The target was the UPF0033 domain-containing protein of Alkalibaculum sporogenes.

Target sequence: MYKMANIKTLNLYDERCTPILTKTIKELSYMNTNDVLVLNTDNHCALKKVRNLCEERGYHVEIEKLGINDMRYTIRV

Starting nanobody, numbered sequentially along the chain: QVQLQESGGGLVQPGGSLRLSCAASGSISRIGRTGWYRQAPGKQREQVATIFNDGVIAYADSVKGRFTISRDNAKNTVYLQMNSLKPEDTAVYYCNAFAKTLSGNLQSSWGQGTQVTVSS

Nothing here was measured experimentally; all structures and binding effects were computational predictions.

## Candidate 1: position 59

Our calculations indicated that p.Tyr59Met, in the binder's CDR2, was roughly neutral toward complex formation, so the starting design remained the template. Methionine kept the backbone hydrogen bonds to target Ala5 and Ile7 but lost tyrosine's packing against target Met4. Binder Ile57 gained contacts with target Tyr2 and Met4, perhaps compensating.

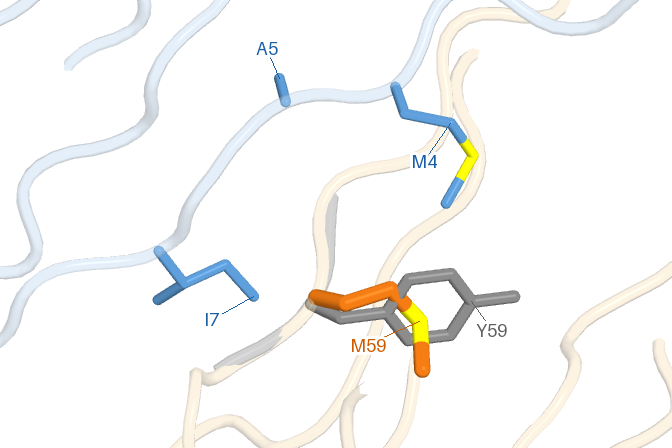
The p.Tyr59Met site beside target Met4, Ala5 and Ile7, with the old side chain gray, the new one orange and target residues blue. In every panel, a dashed line is a polar contact in that particular model; a bond that most other predictions lack is treated as absent in the text.

## Candidate 2: position 58

Predicted affinity after p.Ala58Val, in CDR2, stood far below that of the template. Alanine had nestled against target Ala5 and Ile7, whereas valine yielded no reliable binding arrangement. Its branched side chain probably needed more room than was available.

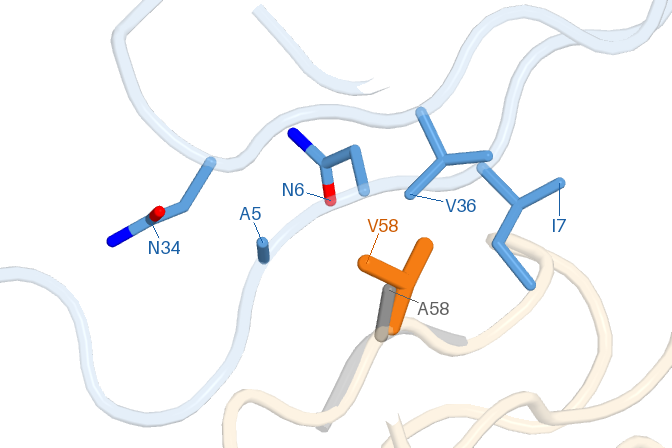
The p.Ala58Val variant laid onto the template's pose, near target Ala5, Ile7 and Val36.

## Candidate 3: position 59

Bearing p.Tyr59Arg, the binder was predicted to bind more strongly, and it became the template. Arginine preserved both the backbone bonds and the packing on target Met4, presumably through its long aliphatic stem. Binder Ile51 and Ile57 also gained contacts with target Tyr2, and Ile57 with Met4, so the benefit may have been partly indirect.

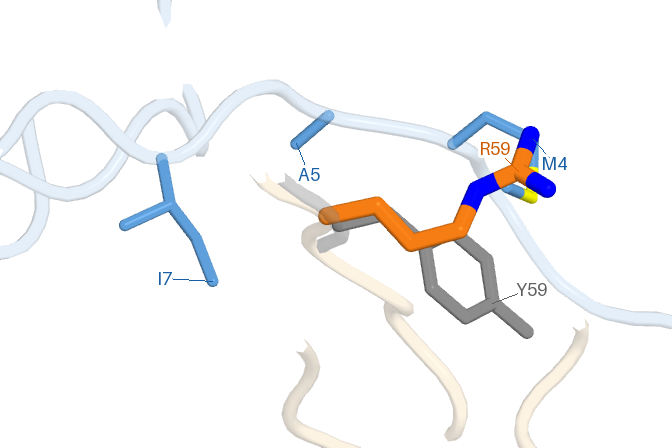
The p.Tyr59Arg site with target Met4, Ala5 and Ile7.

## Candidate 4: position 59

With p.Arg59Asn, the modelled interaction was disfavored relative to the template. The backbone bonds to target Ala5 and Ile7 survived, but packing against Met4 disappeared. A short, polar amide was probably a poor partner for that hydrophobic side chain.

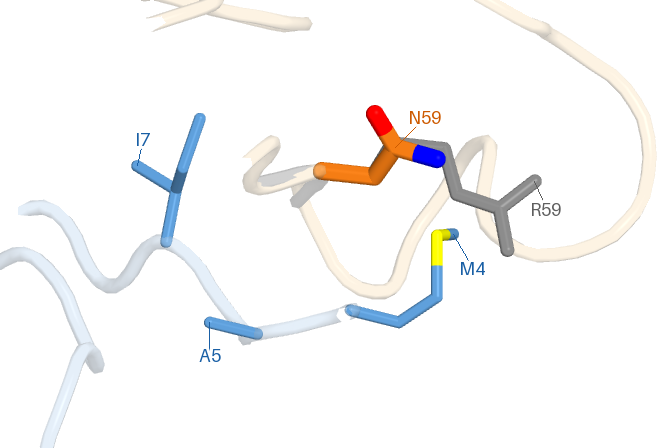
The p.Arg59Asn site with target Met4, Ala5 and Ile7.

## Candidate 5: position 96

Following p.Asn96Asp, in CDR3, computed affinity increased greatly, and the mutation entered the template. Asparagine had only grazed target Glu64; aspartate formed a salt bridge with target Arg72. Binder Arg45 also gained hydrogen bonds to target Asn11 and Asn40, while binder Tyr37 and Trp110 lost their packing on Arg72. Both charge pairing and this wider rearrangement may have contributed.

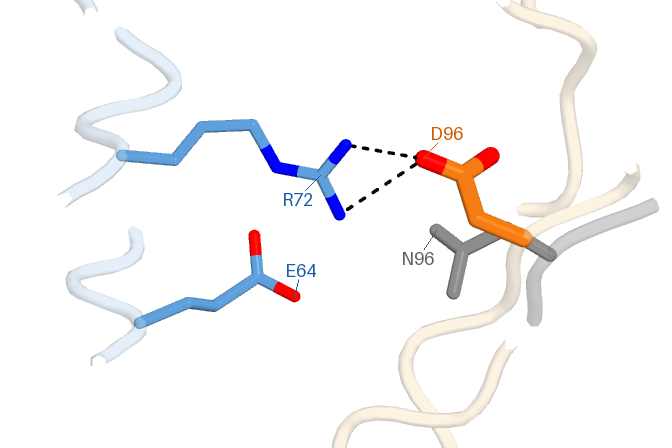
The p.Asn96Asp site with target Glu64 and Arg72.

## Candidate 6: position 33

Carrying p.Arg33Met, in CDR1, the modelled complex appeared less stable than the template. Methionine retained the packing on target Glu62 and Thr74 but could not reproduce arginine's salt bridges to Glu62 and Glu64. Binder Ser108 also lost its hydrogen bond to target Glu64, and binder Asp96 now lay near that like-charged residue. Positive charge seemed useful here despite the proximity of target Arg72.

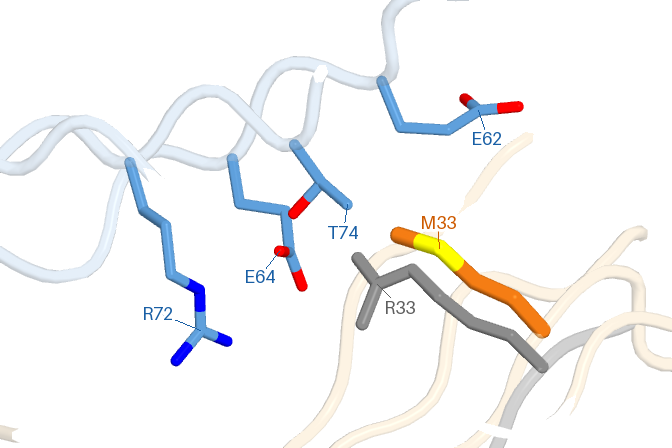
The p.Arg33Met site with target Glu62, Glu64, Arg72 and Thr74.

## Candidate 7: position 57

Our calculations indicated that p.Ile57Arg, in CDR2, favored complex formation, and it was carried forward. Arginine kept the packing on target Met4 and the backbone bond to Ala5, but gave up contacts with Tyr2 and Lys3. Binder Arg59 replaced binder Lys64 as the hydrogen-bond partner of target Asn6, and binder Arg45 no longer sat close to the like-charged target Arg72. The contacts at position 57 did not themselves explain the gain.

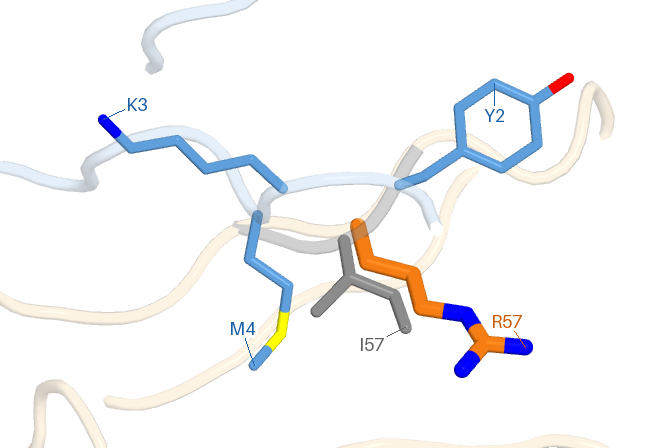
The p.Ile57Arg site with target Tyr2, Lys3 and Met4.

## Candidate 8: position 96

Predicted affinity after p.Asp96Gly stood about level with that of the template, which kept aspartate. Glycine made no persistent target contact, so the bridge to target Arg72 vanished, and binder Arg33 lost its bridge to target Glu64. However, binder Lys100 gained a hydrogen bond to the backbone of target Val61, and binder Leu106 packed against target Glu62 and Glu64. The Arg72 bridge was thus dispensable, possibly because CDR3 found other contacts.

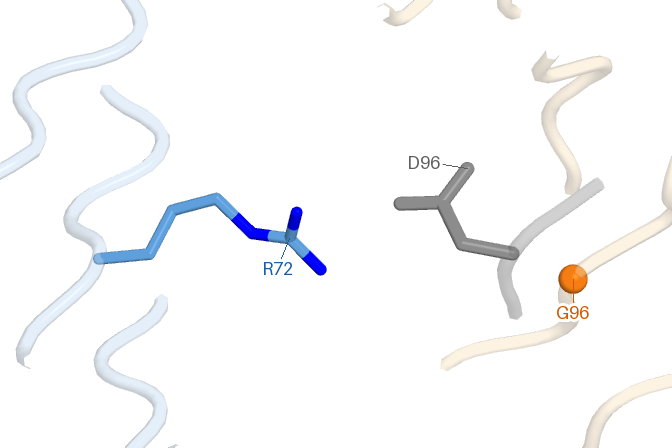
The p.Asp96Gly site with target Arg72.

## Candidate 9: position 98

Bearing p.Phe98Tyr, in CDR3, the binder was expected to bind with essentially unchanged strength, and phenylalanine was retained. Both rings lay against target Glu62 and Glu64. The added hydroxyl found no hydrogen-bond partner on the target, suggesting that the ring supplied the useful contact.

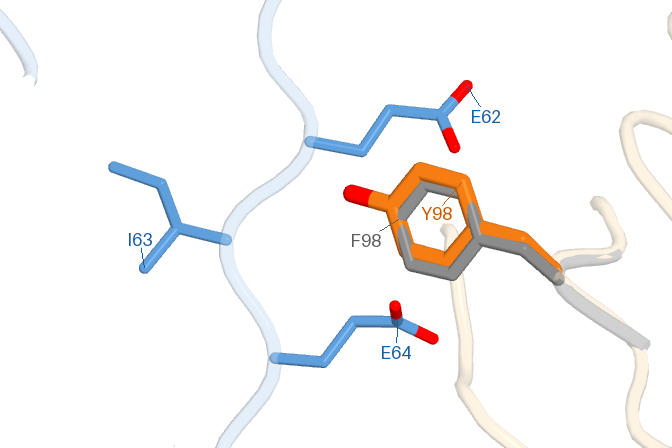
The p.Phe98Tyr site with target Glu62, Ile63 and Glu64.

## Candidate 10: position 57

Under p.Arg57Thr, interaction with the target was predicted to be disfavored. Arginine had packed on target Met4 and bonded to the backbone of Ala5, but threonine made only glancing contact with either. The shorter side chain probably lacked the reach to hold this segment.

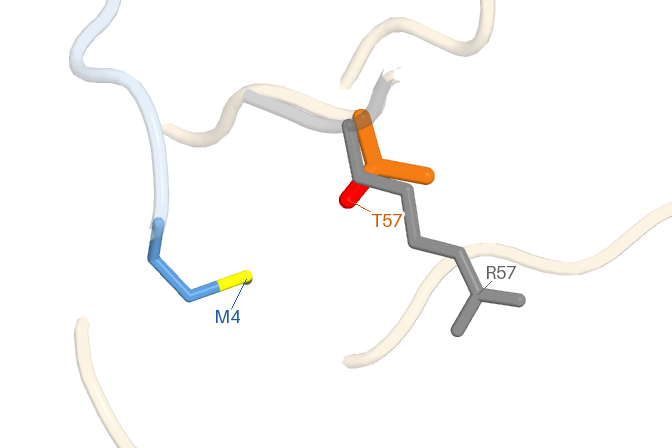
The p.Arg57Thr site with target Met4.

## Candidate 11: position 33

Following p.Arg33His, computed affinity decreased relative to the template. Histidine packed on target Thr74 and hydrogen-bonded to Glu62, but both salt bridges were gone. Being shorter and mostly uncharged at neutral pH, it was probably unable to serve two glutamates as arginine had.

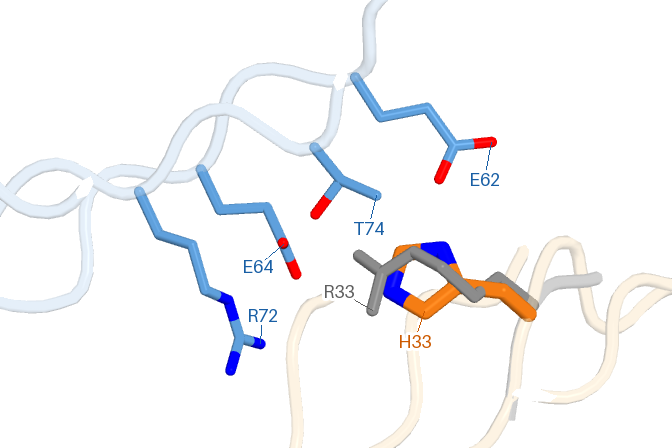
The p.Arg33His site with target Glu62, Glu64, Arg72 and Thr74.

## Candidate 12: position 54

Carrying p.Asp54Tyr, in CDR2, the modelled complex appeared much less stable than the template. Tyrosine exchanged the salt bridge to target Arg76 for a hydrogen bond and packing. Binder Val56 also lost its packing on Arg76, as did binder Arg33 on target Thr74. A bulky neutral ring seemed a poor substitute for a compact countercharge, even though binder Gln44 and Arg45 gained hydrogen bonds elsewhere.

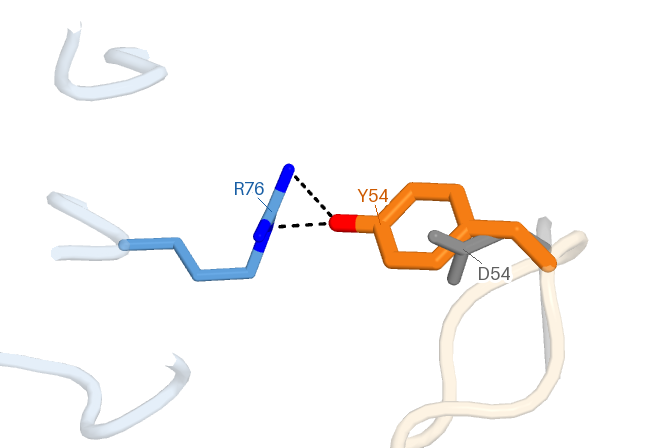
The p.Asp54Tyr site with target Arg76.

## Candidate 13: position 33

Our calculations indicated that p.Arg33Leu disfavored complex formation. Like methionine, leucine preserved packing on target Glu62 and Thr74 while forfeiting the salt bridges, and binder Ser108 again lost its bond to target Glu64. The loss common to methionine, histidine and leucine pointed to charge as arginine's main advantage.

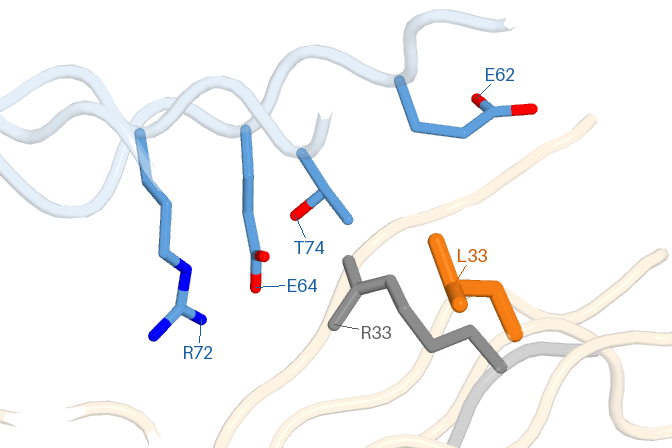
The p.Arg33Leu site with target Glu62, Glu64, Arg72 and Thr74.

## Candidate 14: position 52

Predicted affinity after p.Phe52Ser, in CDR2, stood far below that of the template. The phenyl ring had rested on target Val36 and Arg76; with serine, no dependable model of the complex emerged. A small polar group presumably could not cover the same surface.

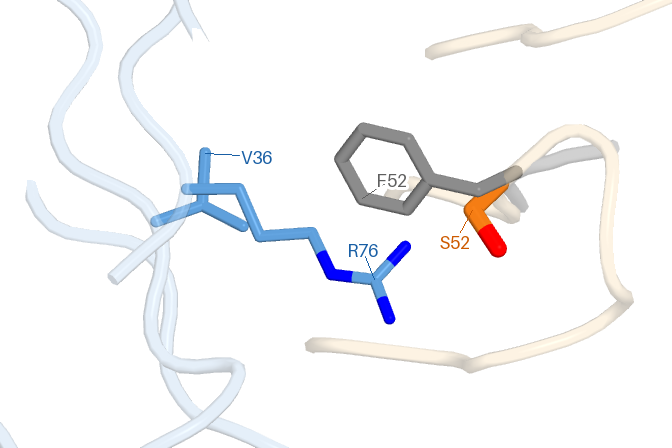
The p.Phe52Ser variant laid onto the template's pose, near target Val36 and Arg76.

## Candidate 15: position 59

Bearing the reversion p.Arg59Tyr, the binder was predicted to bind about as strongly as the template, which kept arginine. Tyrosine maintained the backbone bonds and packing on target Met4 but lacked the hydrogen bond to Asn6. Binder Lys64 took over from binder Arg57 in contacting Met4. Arginine's earlier advantage therefore seemed to depend on the surrounding sequence.

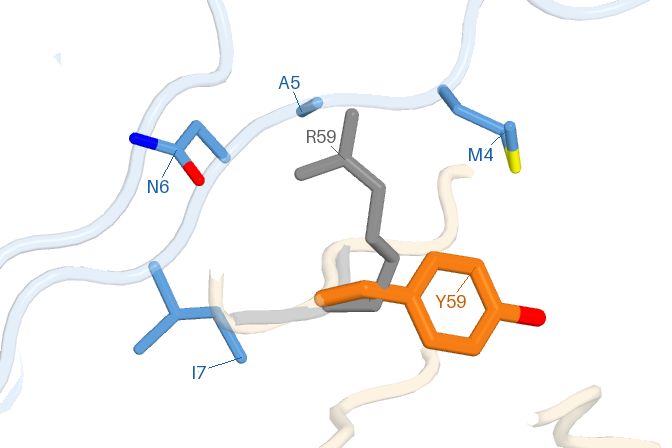
The p.Arg59Tyr site with target Met4, Ala5, Asn6 and Ile7.

## Candidate 16: position 58

With p.Ala58Leu, the modelled interaction was strongly disfavored. Leucine touched target Asn6, Asp35 and Val36 in addition to alanine's partners, Ala5 and Ile7. Taken with the valine result, these extra contacts more likely reflected crowding beside the paired backbones than a better fit.

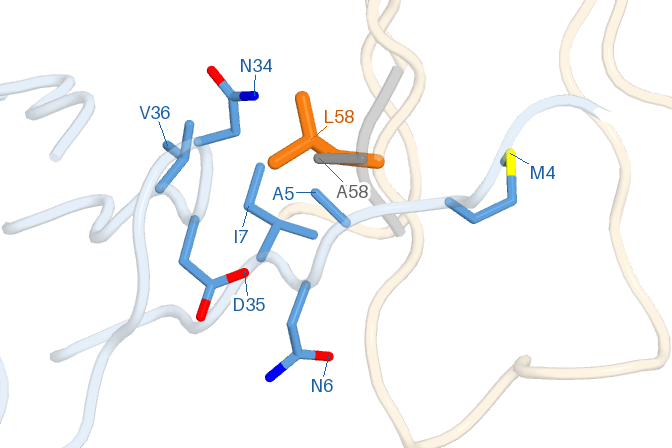
The p.Ala58Leu site with target Ala5, Asn6, Ile7, Asp35 and Val36.

## Candidate 17: position 52

Following p.Phe52Asp, computed affinity decreased sharply, and no credible binding arrangement was found. Although aspartate could in principle pair with target Arg76, it removed the ring that had packed against that residue and Val36. As with serine, the loss of a broad nonpolar surface was the likely cause.

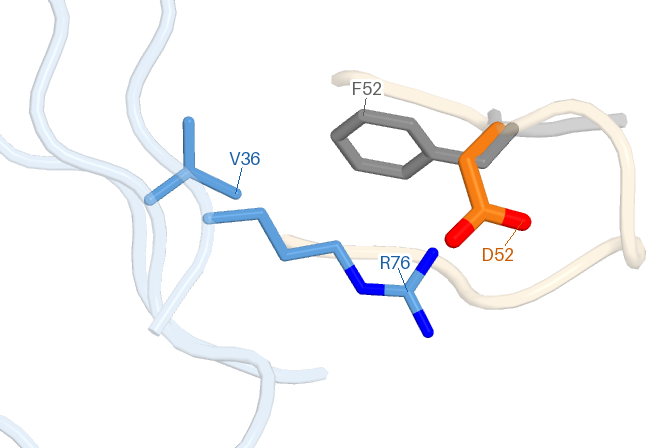
The p.Phe52Asp variant laid onto the template's pose, near target Val36 and Arg76.

## Candidate 18: position 108

Carrying p.Ser108His, in CDR3, the modelled complex appeared less stable than the template. Histidine still packed on target Glu64 but hydrogen-bonded to target Arg72 instead of that glutamate. Serine's small hydroxyl was probably better placed to donate to the carboxylate.

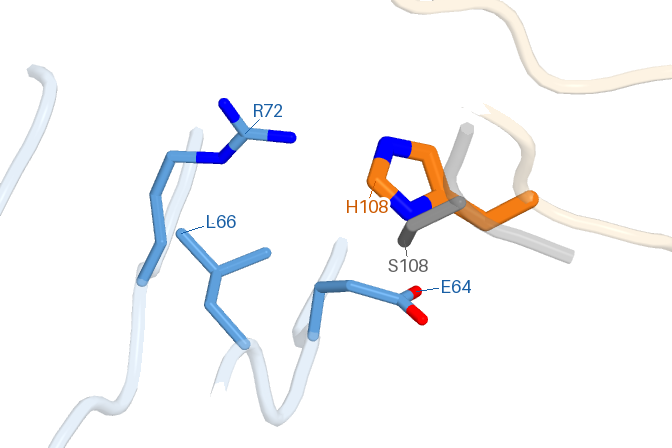
The p.Ser108His site with target Glu64, Leu66 and Arg72.

## What the predictions favored

Candidate 7 was the best overall, combining p.Tyr59Arg, p.Asn96Asp and p.Ile57Arg. Its interface was modelled with confidence, and its predicted binding was far better than that of the starting design.

Final sequence: QVQLQESGGGLVQPGGSLRLSCAASGSISRIGRTGWYRQAPGKQREQVATIFNDGVRARADSVKGRFTISRDNAKNTVYLQMNSLKPEDTAVYYCDAFAKTLSGNLQSSWGQGTQVTVSS

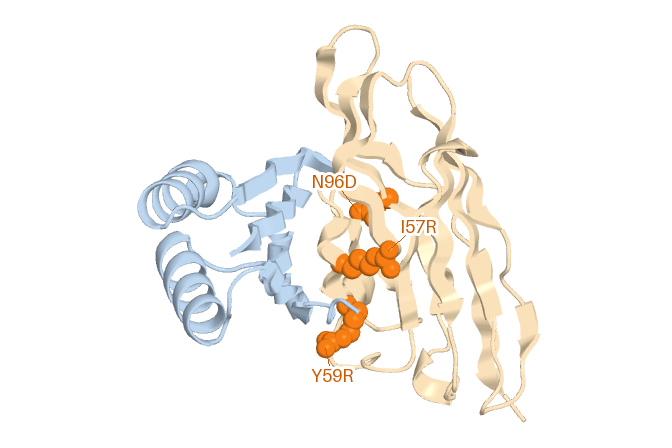
The whole final complex, with the target pale blue, the binder pale orange and the side chains that differ from the start as orange spheres.

The predictions favored a binder whose residues 57 to 59 paired backbone to backbone with the target strand at Ala5 and Ile7. Position 58 needed to stay as small as alanine. Its neighbors did best with side chains large enough to reach target Met4: arginine at 57, and arginine or tyrosine at 59. Binder Phe52 supplied a nonpolar cover for target Val36 and Arg76.

Around this packing, the models preferred complementary charges, with binder Arg33 facing target Glu62 and Glu64, and binder Asp54 facing target Arg76. Aspartate at binder position 96, opposite target Arg72, far surpassed asparagine, although glycine later did about as well. Either phenylalanine or tyrosine suited position 98, and serine was preferred to histidine at 108.

The changes to avoid, on these predictions, were above all added bulk at 58, a small polar residue at 52 and tyrosine in place of the acid at 54. Removing the positive charge at 33 or placing short polar side chains at 57 or 59 carried smaller but clear costs.